Side-chain preferences of a minibinder against acetoacetate decarboxylase

The starting design is an 88-residue minibinder that lays its third and fourth helices, and the loop between them, across strands and loops of acetoacetate decarboxylase from a Thermoplasmatota archaeon. All structures and outcomes here come from computational prediction and assessment of the interface, not from measurement.

Target sequence: MKSTNHEENMIKKYPAPWSLKGKGFILLYRFSKKEIQTDDFLSQKFKDSFLGGFGAVMIVDYQESNAGPYQELLFIPGNIRYAGKKKKTISKIYVSTLVSKMNGIQNWAIPKEHASFDFKESEKHITQIQVSSKKNNIIDLKLKNGRMKIPVNTKFLPFPLVQEHEDKAFYTKFSGSGTGRLAKVLHLKVNSEMFPKLSEKKPVVSLRVDPFTIHFPKSTIKKIV

Starting binder sequence: DDDDDDDERRRREKREFLEALKALIAAAEGAKNKAEREAALPSDSFIFTFFFAILDVLDDEEDDKIVSLMARLFQLAAELDDDDDDDN

Modelled complex:
């Protein structure tokens, strides 16, 4: 039965490429093969092909995008072998608007889900972030910004994404740069039913990036064989 | 043959970086106070610029030891950058 979801038909489409500007945090992680086997959000196929390397949690307040401002929380576990090549994948992602959700799925097969975001700057250098869905907490994060400048550019650590949707693989290599500052995680609580378990793992480095720009190109789409 | 030379150079550079990291961490951990720890660490921009410049070549599982030492160094740097303990 075809769903006549009137709301989906009314959501304006914003095709790739996108240019985005904002501020946010990158928590860079290094998961072992053993650690990732207990993850509930990465498919068994990708767990079996996991190669280690750098993963990330990114929490972003996009102040500008092709689809308007929105917030985002995502997880990349690390590298996977995919079609003989080293790729990364977003295994869990929340966004604050339905426009971003629907366009992210359509443009890049990025599996966006809807959530509510609350960013609070309690002092110039402390940020609290709460992400929730239908009154369930997803993540509660508190960070202190430092003064130490850290260069941020995807040329230093590329993110060649692969995302699967139905019988197709979407290959996307986003690019971006920004002004980074070392950050300290003061508090991190994760609802493991809704986001990958992080609370007993320390990031390699945590960064505030403000401002930043990101470019998301059109994906190359290939049929899954 | 040129590919073998490049790989060997990268391995040598990684070993030299690893030994430099060990020395820096040992000096910083042996410091008697925050001021001596700050003096023992090199310029923040050098260490972190170099690490971020080679992130792509550290994105393999064989480089976990280097990454682990860099993580410790970032933790030590974050402790120095925390100024809320020292206000009068």
């Amino acid at each position: 039965m075809k769903s006549t979801n009137h709301e989906e038909n009314m959501i304006k489409k914003y095709p790739a490429p996108w240019s985005l500007k904002g501020k946010g945090f990158i928590l860079l992680y290094r998961f072992s093969k053993k650690e990732i086997q207990t993850d509930d959000f990465l498919s068994q196929k990708f767990k079996d092909s996991f190669l280690g390397g750098f993963g990330a949690v990114m929490i972003v307040d996009y102040q500008e995008s092709n689809a308007g401002p929105y917030q985002e929380l995502l997880f990349i576990p690390g590298n996977i072998r995919y079609a003989g090549k080293k790729k990364k994948t977003i295994s869990k992602i929340y966004v604050s608007t339905l426009v971003s959700k629907m366009n992210g799925i359509q443009n890049w097969a990025i599996p966006k889900e809807h959530a509510s975001f609350d960013f609070k700057e309690s002092e110039k250098h402390i940020t609290q972030i709460q992400v929730s869905s239908k009154k369930n907490n997803i993540i509660d994060l508190k960070l202190k910004n430092g003064r130490m400048k850290i260069p941020v550019n995807t040329k230093f650590l590329p993110f060649p994404l692969v995302q699967e949707h139905e019988d197709k693989a979407f290959y996307t290599k986003f690019s971006g740069s920004g002004t980074g500052r070392l950050a300290k995680v003061l508090h991190l609580k994760v609802n493991s039913e809704m986001f990958p378990k992080l609370s007993e793992k320390k990031p390699v480095v945590s960064l505030r990036v403000d401002p930043f720009t990101i470019h998301f190109p059109k994906s190359t789409i290939k049929k899954i064989v | 043959d040129d590919d073998d030379d490049d790989d060997e150079r990268r391995r040598r550079e990684k070993r030299e970086f690893l030994e430099a990291l060990k020395a820096l961490i040992a000096a910083a951990e042996g410091a008697k106070n925050k001021a001596e720890r700050e003096a023992a660490l090199p310029s923040d921009s050098f260490i972190f610029t170099f690490f971020f410049a080679i992130l792509d070549v550290l994105d393999d599982e064989e480089d976990d030891k280097i990454v682990s030492l860099m993580a410790r160094l970032f933790q030590l740097a974050a402790e120095l950058d925390d100024d809320d303990d020292d206000d009068n």

From helix 3, binder Phe48 and Phe52 rest on a hydrophobic patch that includes target Met148, Ile150 and Leu207. The binder's loop passes target Phe54 and brings acidic side chains to Lys86 and Lys88, while helix 4 crosses target Val204 and Val205 toward Arg147. Each trial mutates the best design so far, called the parent, and is compared with it.

The first trial changes Asp59 to Glu in the binder's loop, and the design ranks higher. Like the aspartate, the glutamate hydrogen-bonds to target Asn79 and the Phe54 backbone and forms a salt bridge with Lys88. It gives up a backbone hydrogen bond to Asn79 but adds packing against target Gly53. Elsewhere, binder Leu55, Phe74 and Gln75 reach target Leu28, Leu182 and Lys202, respectively, so the extra methylene may let the binder settle more favorably. Glu59 is carried forward.

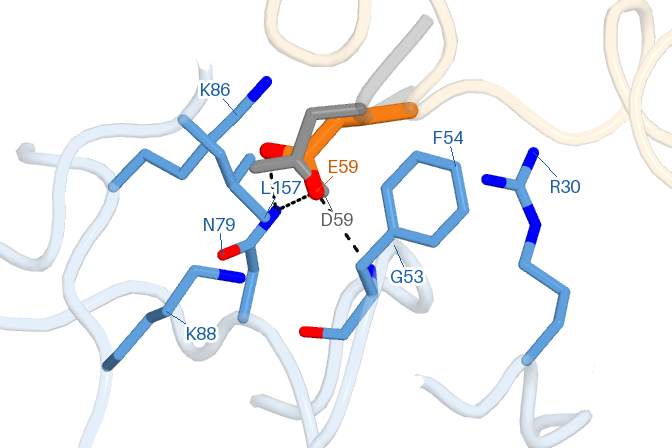
Binder Asp59 (gray) to Glu (orange), with target residues in blue, including Gly53, Phe54, Asn79 and Lys88. Here and below, any dashes link polar atoms that lie close in one sampled model; the text goes by what most predictions agree on, which may be fewer bonds.

With Asp56 to Arg, in the same loop, predicted binding is essentially unchanged. A hydrogen bond between the backbones of this residue and target Phe156 gives way to packing against target Pro158, and the helix 3 contacts shift. The gains and losses may cancel, and the parent is kept.

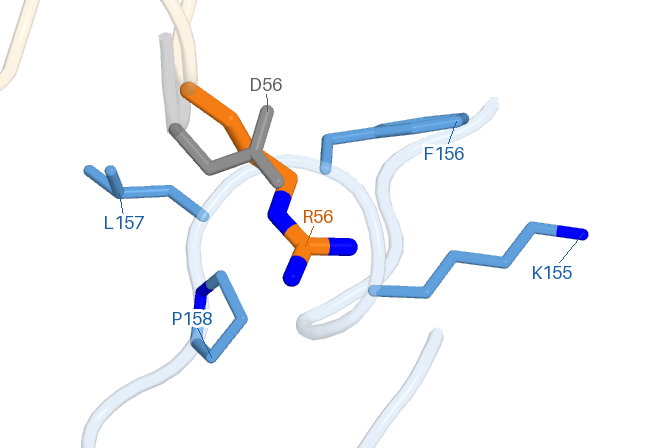
Binder Asp56 to Arg, beside target Lys155, Phe156, Leu157 and Pro158.

Changing Leu55 to Ala, also in the binder's loop, is predicted to be harmful. Leucine lies against target Leu28, Phe54 and Leu157, whereas alanine only grazes Phe54, Phe156 and Leu157. A methyl group is probably too small to cover this hydrophobic surface, and the leucine stays.

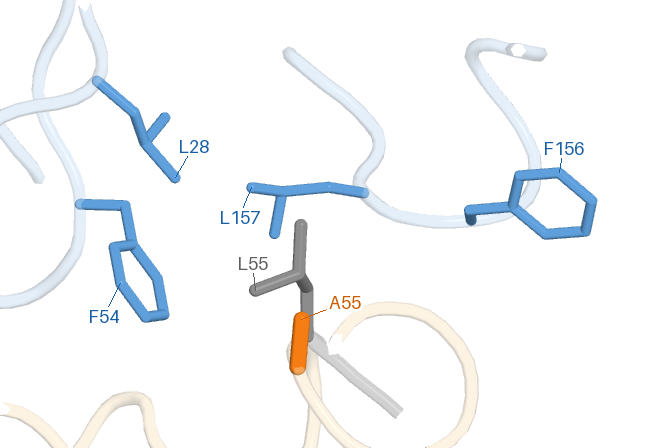
Binder Leu55 to Ala, among target Leu28, Phe54, Phe156 and Leu157.

The next trial, Leu55 to Glu, ranks far lower than the parent. The variant cannot be placed reliably on the target, so its contacts are unknown. A likely cause is that glutamate both removes leucine's hydrophobic packing and brings a charge, which is costly to strip of water, to a nonpolar site.

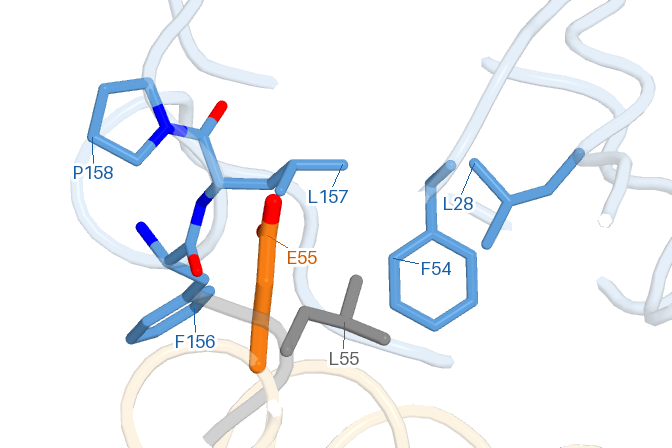
Binder Leu55 to Glu, overlaid on the parent's pose near target Leu28, Phe54 and Leu157.

In helix 3, Phe52 to Leu greatly reduces predicted binding. The parent's ring spans target Ile150, Val205 and Leu207, all on strands, but the variant finds no dependable binding position. Since leucine is also hydrophobic, the patch seems to need the size or flat shape of the ring as well.

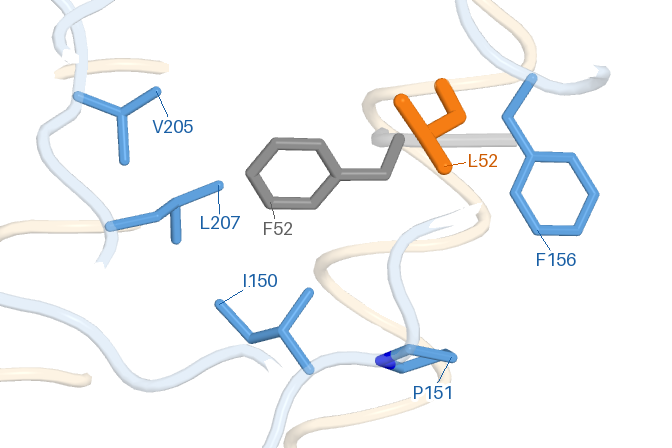
Binder Phe52 to Leu, with target Ile150, Val205 and Leu207.

One turn earlier, Phe48 to Tyr ranks much worse. Phenylalanine leans on target Met148, and with tyrosine the binder's placement becomes uncertain. The only addition is a hydroxyl, which may crowd the site or lack a hydrogen-bond partner, although no contacts are available to confirm this.

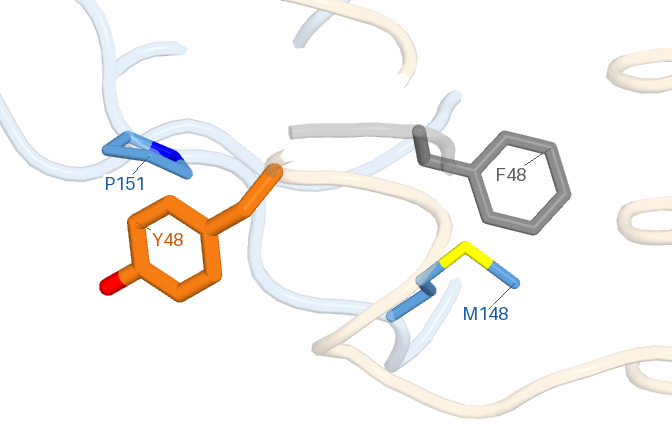
Binder Phe48 to Tyr, superimposed on the parent's pose beside target Met148 and Pro151.

Back in the loop, Glu59 to Trp is predicted to be very harmful, and no trustworthy arrangement of the complex emerges. Tryptophan cannot reproduce glutamate's salt bridge with target Lys88, and its bulky ring is probably ill suited to the hydrogen bonds with target Asn79 and the Phe54 backbone.

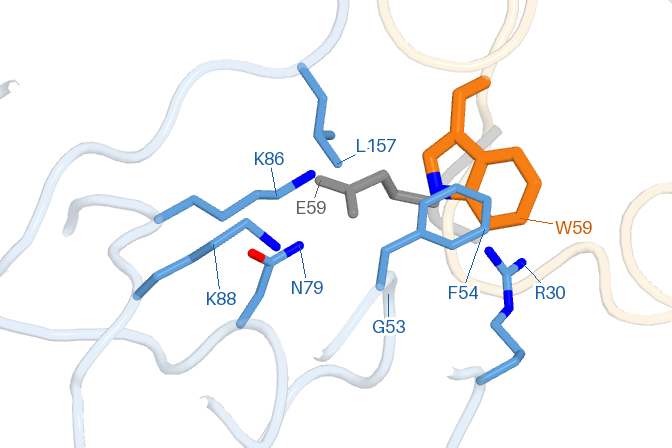
Binder Glu59 to Trp, laid onto the parent's pose with target Phe54, Asn79 and Lys88.

Mutating Phe74 to Glu in helix 4 gives a design that ranks far lower. The parent's phenylalanine covers target Leu182 and Val205, while the variant has no well-defined position. Those aliphatic side chains offer a carboxylate no partner, which plausibly explains the loss. The parent still carries only the Glu59 mutation.

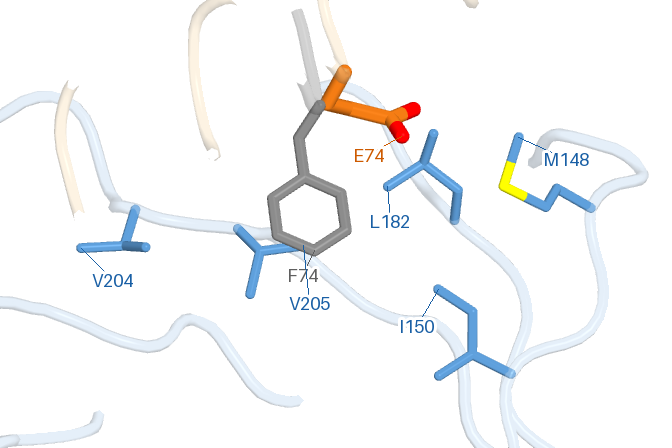
Binder Phe74 to Glu, overlaid on the parent's pose near target Leu182, Val204 and Val205.

Predicted binding is improved by Asp60 to Glu in the binder's loop. Both residues hydrogen-bond through their backbone to target Arg30, but glutamate also restores a salt bridge with target Lys86 that the starting design has and the parent lacks. Longer reach is a likely reason. Other changes may matter too: binder Phe51 gains target Val204, binder Ala78 replaces Phe74 against target Leu182, and binder Gln75 loses its hydrogen bond to target Lys202. Glu60 joins Glu59 in the parent.

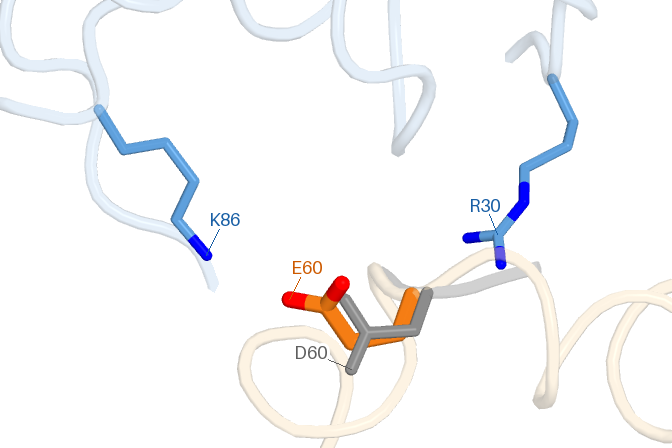
Binder Asp60 to Glu, with target Arg30 and Lys86.

In helix 4, Gln75 to Glu ranks better. The glutamine only brushes target Lys202, whereas glutamate, of nearly the same shape, forms a salt bridge with it. The charge pairing appears to outweigh some lost packing, including that of binder Leu55 on target Leu28 and binder Ala78 on target Leu182. This variant becomes the parent.

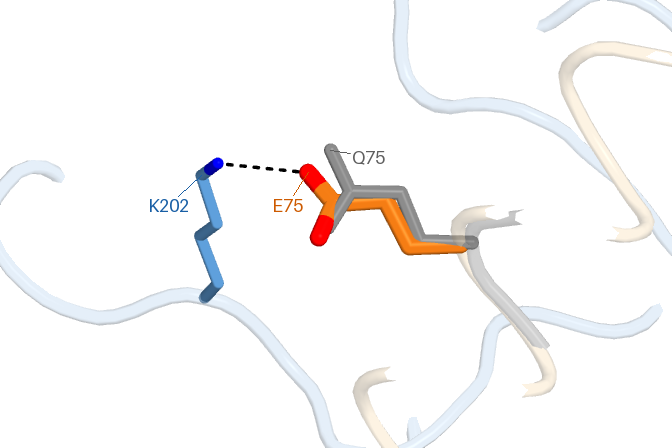
Binder Gln75 to Glu, beside target Lys202.

Tried again on this parent, Leu55 to Ala ranks far worse. Leucine contacts target Phe54 and Leu157, but alanine keeps only Leu157, and neighboring binder Asp56 loses its backbone hydrogen bond to target Phe156. The leucine may therefore help to position the loop as well as cover the surface.

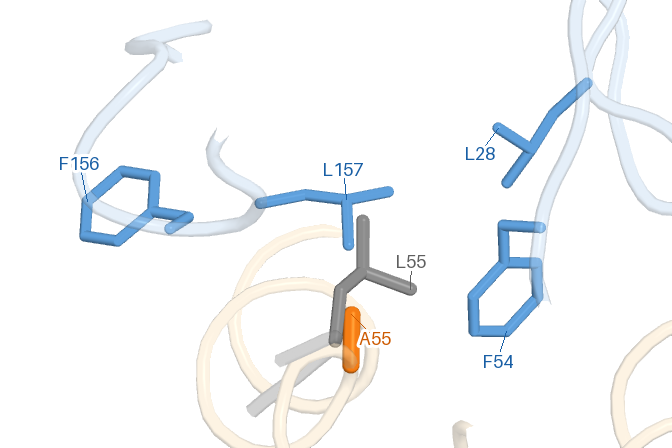
Binder Leu55 to Ala, shown with target Leu28, Phe54, Phe156 and Leu157.

With Ala53 to Lys in helix 3, predicted binding is sharply reduced. Alanine sits against target Phe156, while lysine makes no lasting contact with the target, and binder Phe52 slips off target Ile150 and Val205. The long, charged side chain seems to disturb a close fit that a methyl group allows.

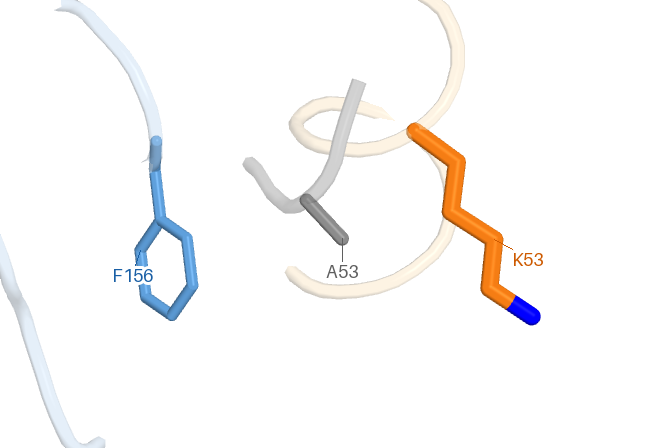
Binder Ala53 to Lys, next to target Phe156.

Changing Val67 to Leu in helix 4 is predicted to be strongly harmful. Valine nestles among target Arg30, Phe54 and Val204, and the leucine variant cannot be positioned with confidence. The space may be shaped for a compact side chain that branches close to the backbone.

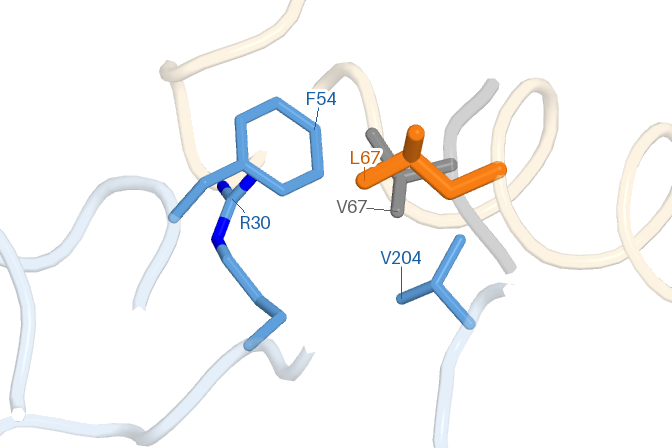
Binder Val67 to Leu, among target Arg30, Phe54 and Val204.

Further along that helix, Asp81 to Glu is predicted to be harmless but brings no gain. Either residue lies against target Gly146 and Arg147 and hydrogen-bonds to the backbone of Arg147 and Met148, though glutamate loses the salt bridge with Arg147. The retained contacts may matter more than that charge pair. The parent keeps Asp81.

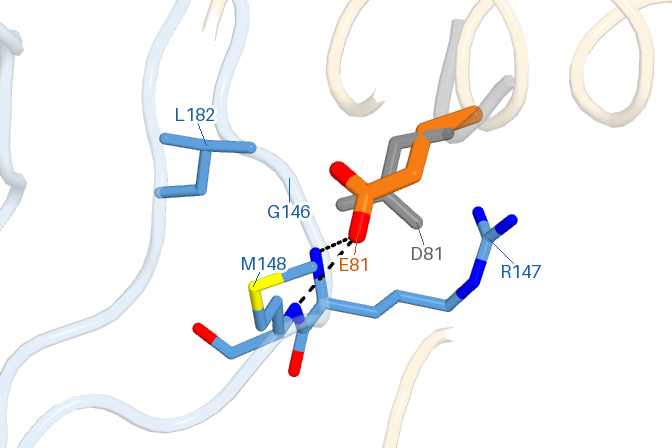
Binder Asp81 to Glu, with target Gly146, Arg147 and Met148.

The trial of Ala78 to Val, also in helix 4, ranks much lower. Alanine scarcely reaches target Leu182, and valine packs against both Leu182 and Lys184. However, binder Phe48 leaves target Met148 for Ile150 and Leu182, and binder Phe52 loses target Val205 and Leu207. The added bulk appears to gain local contact at the expense of the fit of helix 3.

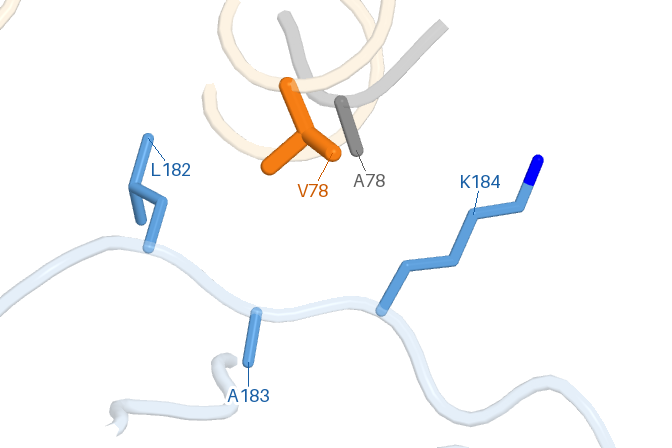
Binder Ala78 to Val, beside target Leu182, Ala183 and Lys184.

In the loop before helix 3, Ser45 to Arg reduces predicted binding by a wide margin. Serine has no persistent target contact, and arginine only skims target Met148. Meanwhile binder Phe51 loses target Phe54 and Val204, and binder Phe52 loses target Val205. This shift may account for the result, but the local contacts do not explain why it occurs.

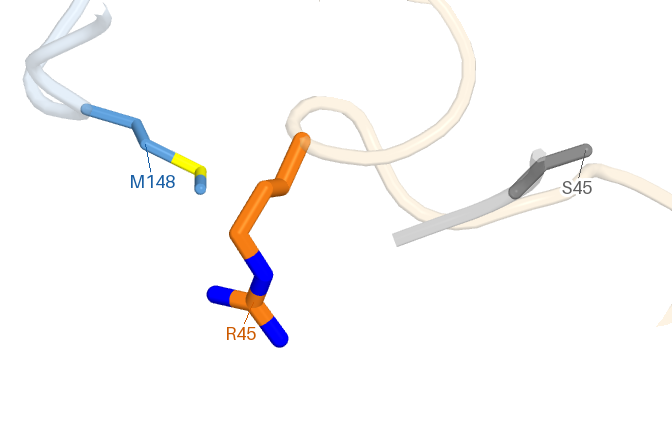
Binder Ser45 to Arg near target Met148, with the parent laid onto the variant's pose.

Mutating the binder's loop residue Glu59 to Tyr yields a design that ranks far worse and has no reliable placement. The parent's glutamate fits against target Gly53, Phe54 and Leu157 while bonding to Asn79 and Lys88. As with tryptophan, the result suggests that an aromatic ring cannot stand in for the carboxylate, even when it carries a hydrogen-bonding group.

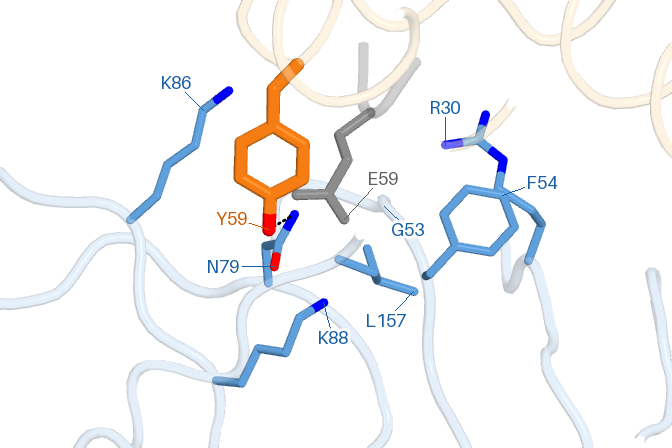
Binder Glu59 to Tyr, with target Gly53, Phe54, Asn79, Lys88 and Leu157.

The best design overall combines Asp59 to Glu, Asp60 to Glu and Gln75 to Glu. It ranks far higher than the starting design, and its interface is predicted with confidence.

Final binder sequence: DDDDDDDERRRREKREFLEALKALIAAAEGAKNKAEREAALPSDSFIFTFFFAILDVLEEEEDDKIVSLMARLFELAAELDDDDDDDN

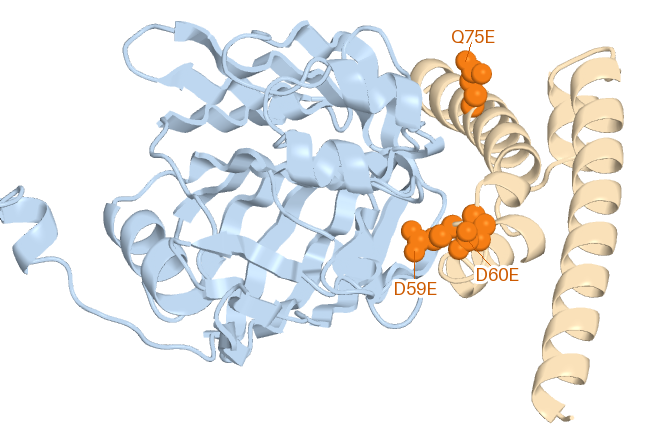
The final complex, with the target pale blue, the binder pale orange and the side chains that differ from the start as orange spheres.

The predictions favor a binder with a closely fitted hydrophobic center. That means phenylalanine at binder positions 48, 52 and 74, over target Met148, Ile150, Val205 and Leu207, together with leucine at 55 against target Phe54 and Leu157. Compact side chains suit the neighboring sites, with valine at 67 and alanine at 53 and 78.

Around this center, the predictions favor acidic side chains that reach the target's basic residues. Glutamates at binder positions 59, 60 and 75 pair with target Lys88, Lys86 and Lys202, respectively, while position 81 accepts either acid and position 56 tolerates arginine. The changes to avoid are charge at the hydrophobic positions 53, 55 and 74, smaller side chains at 52 and 55, aromatic rings at 59, a hydroxyl on the ring at 48, arginine at 45, and extra bulk at 67 or 78.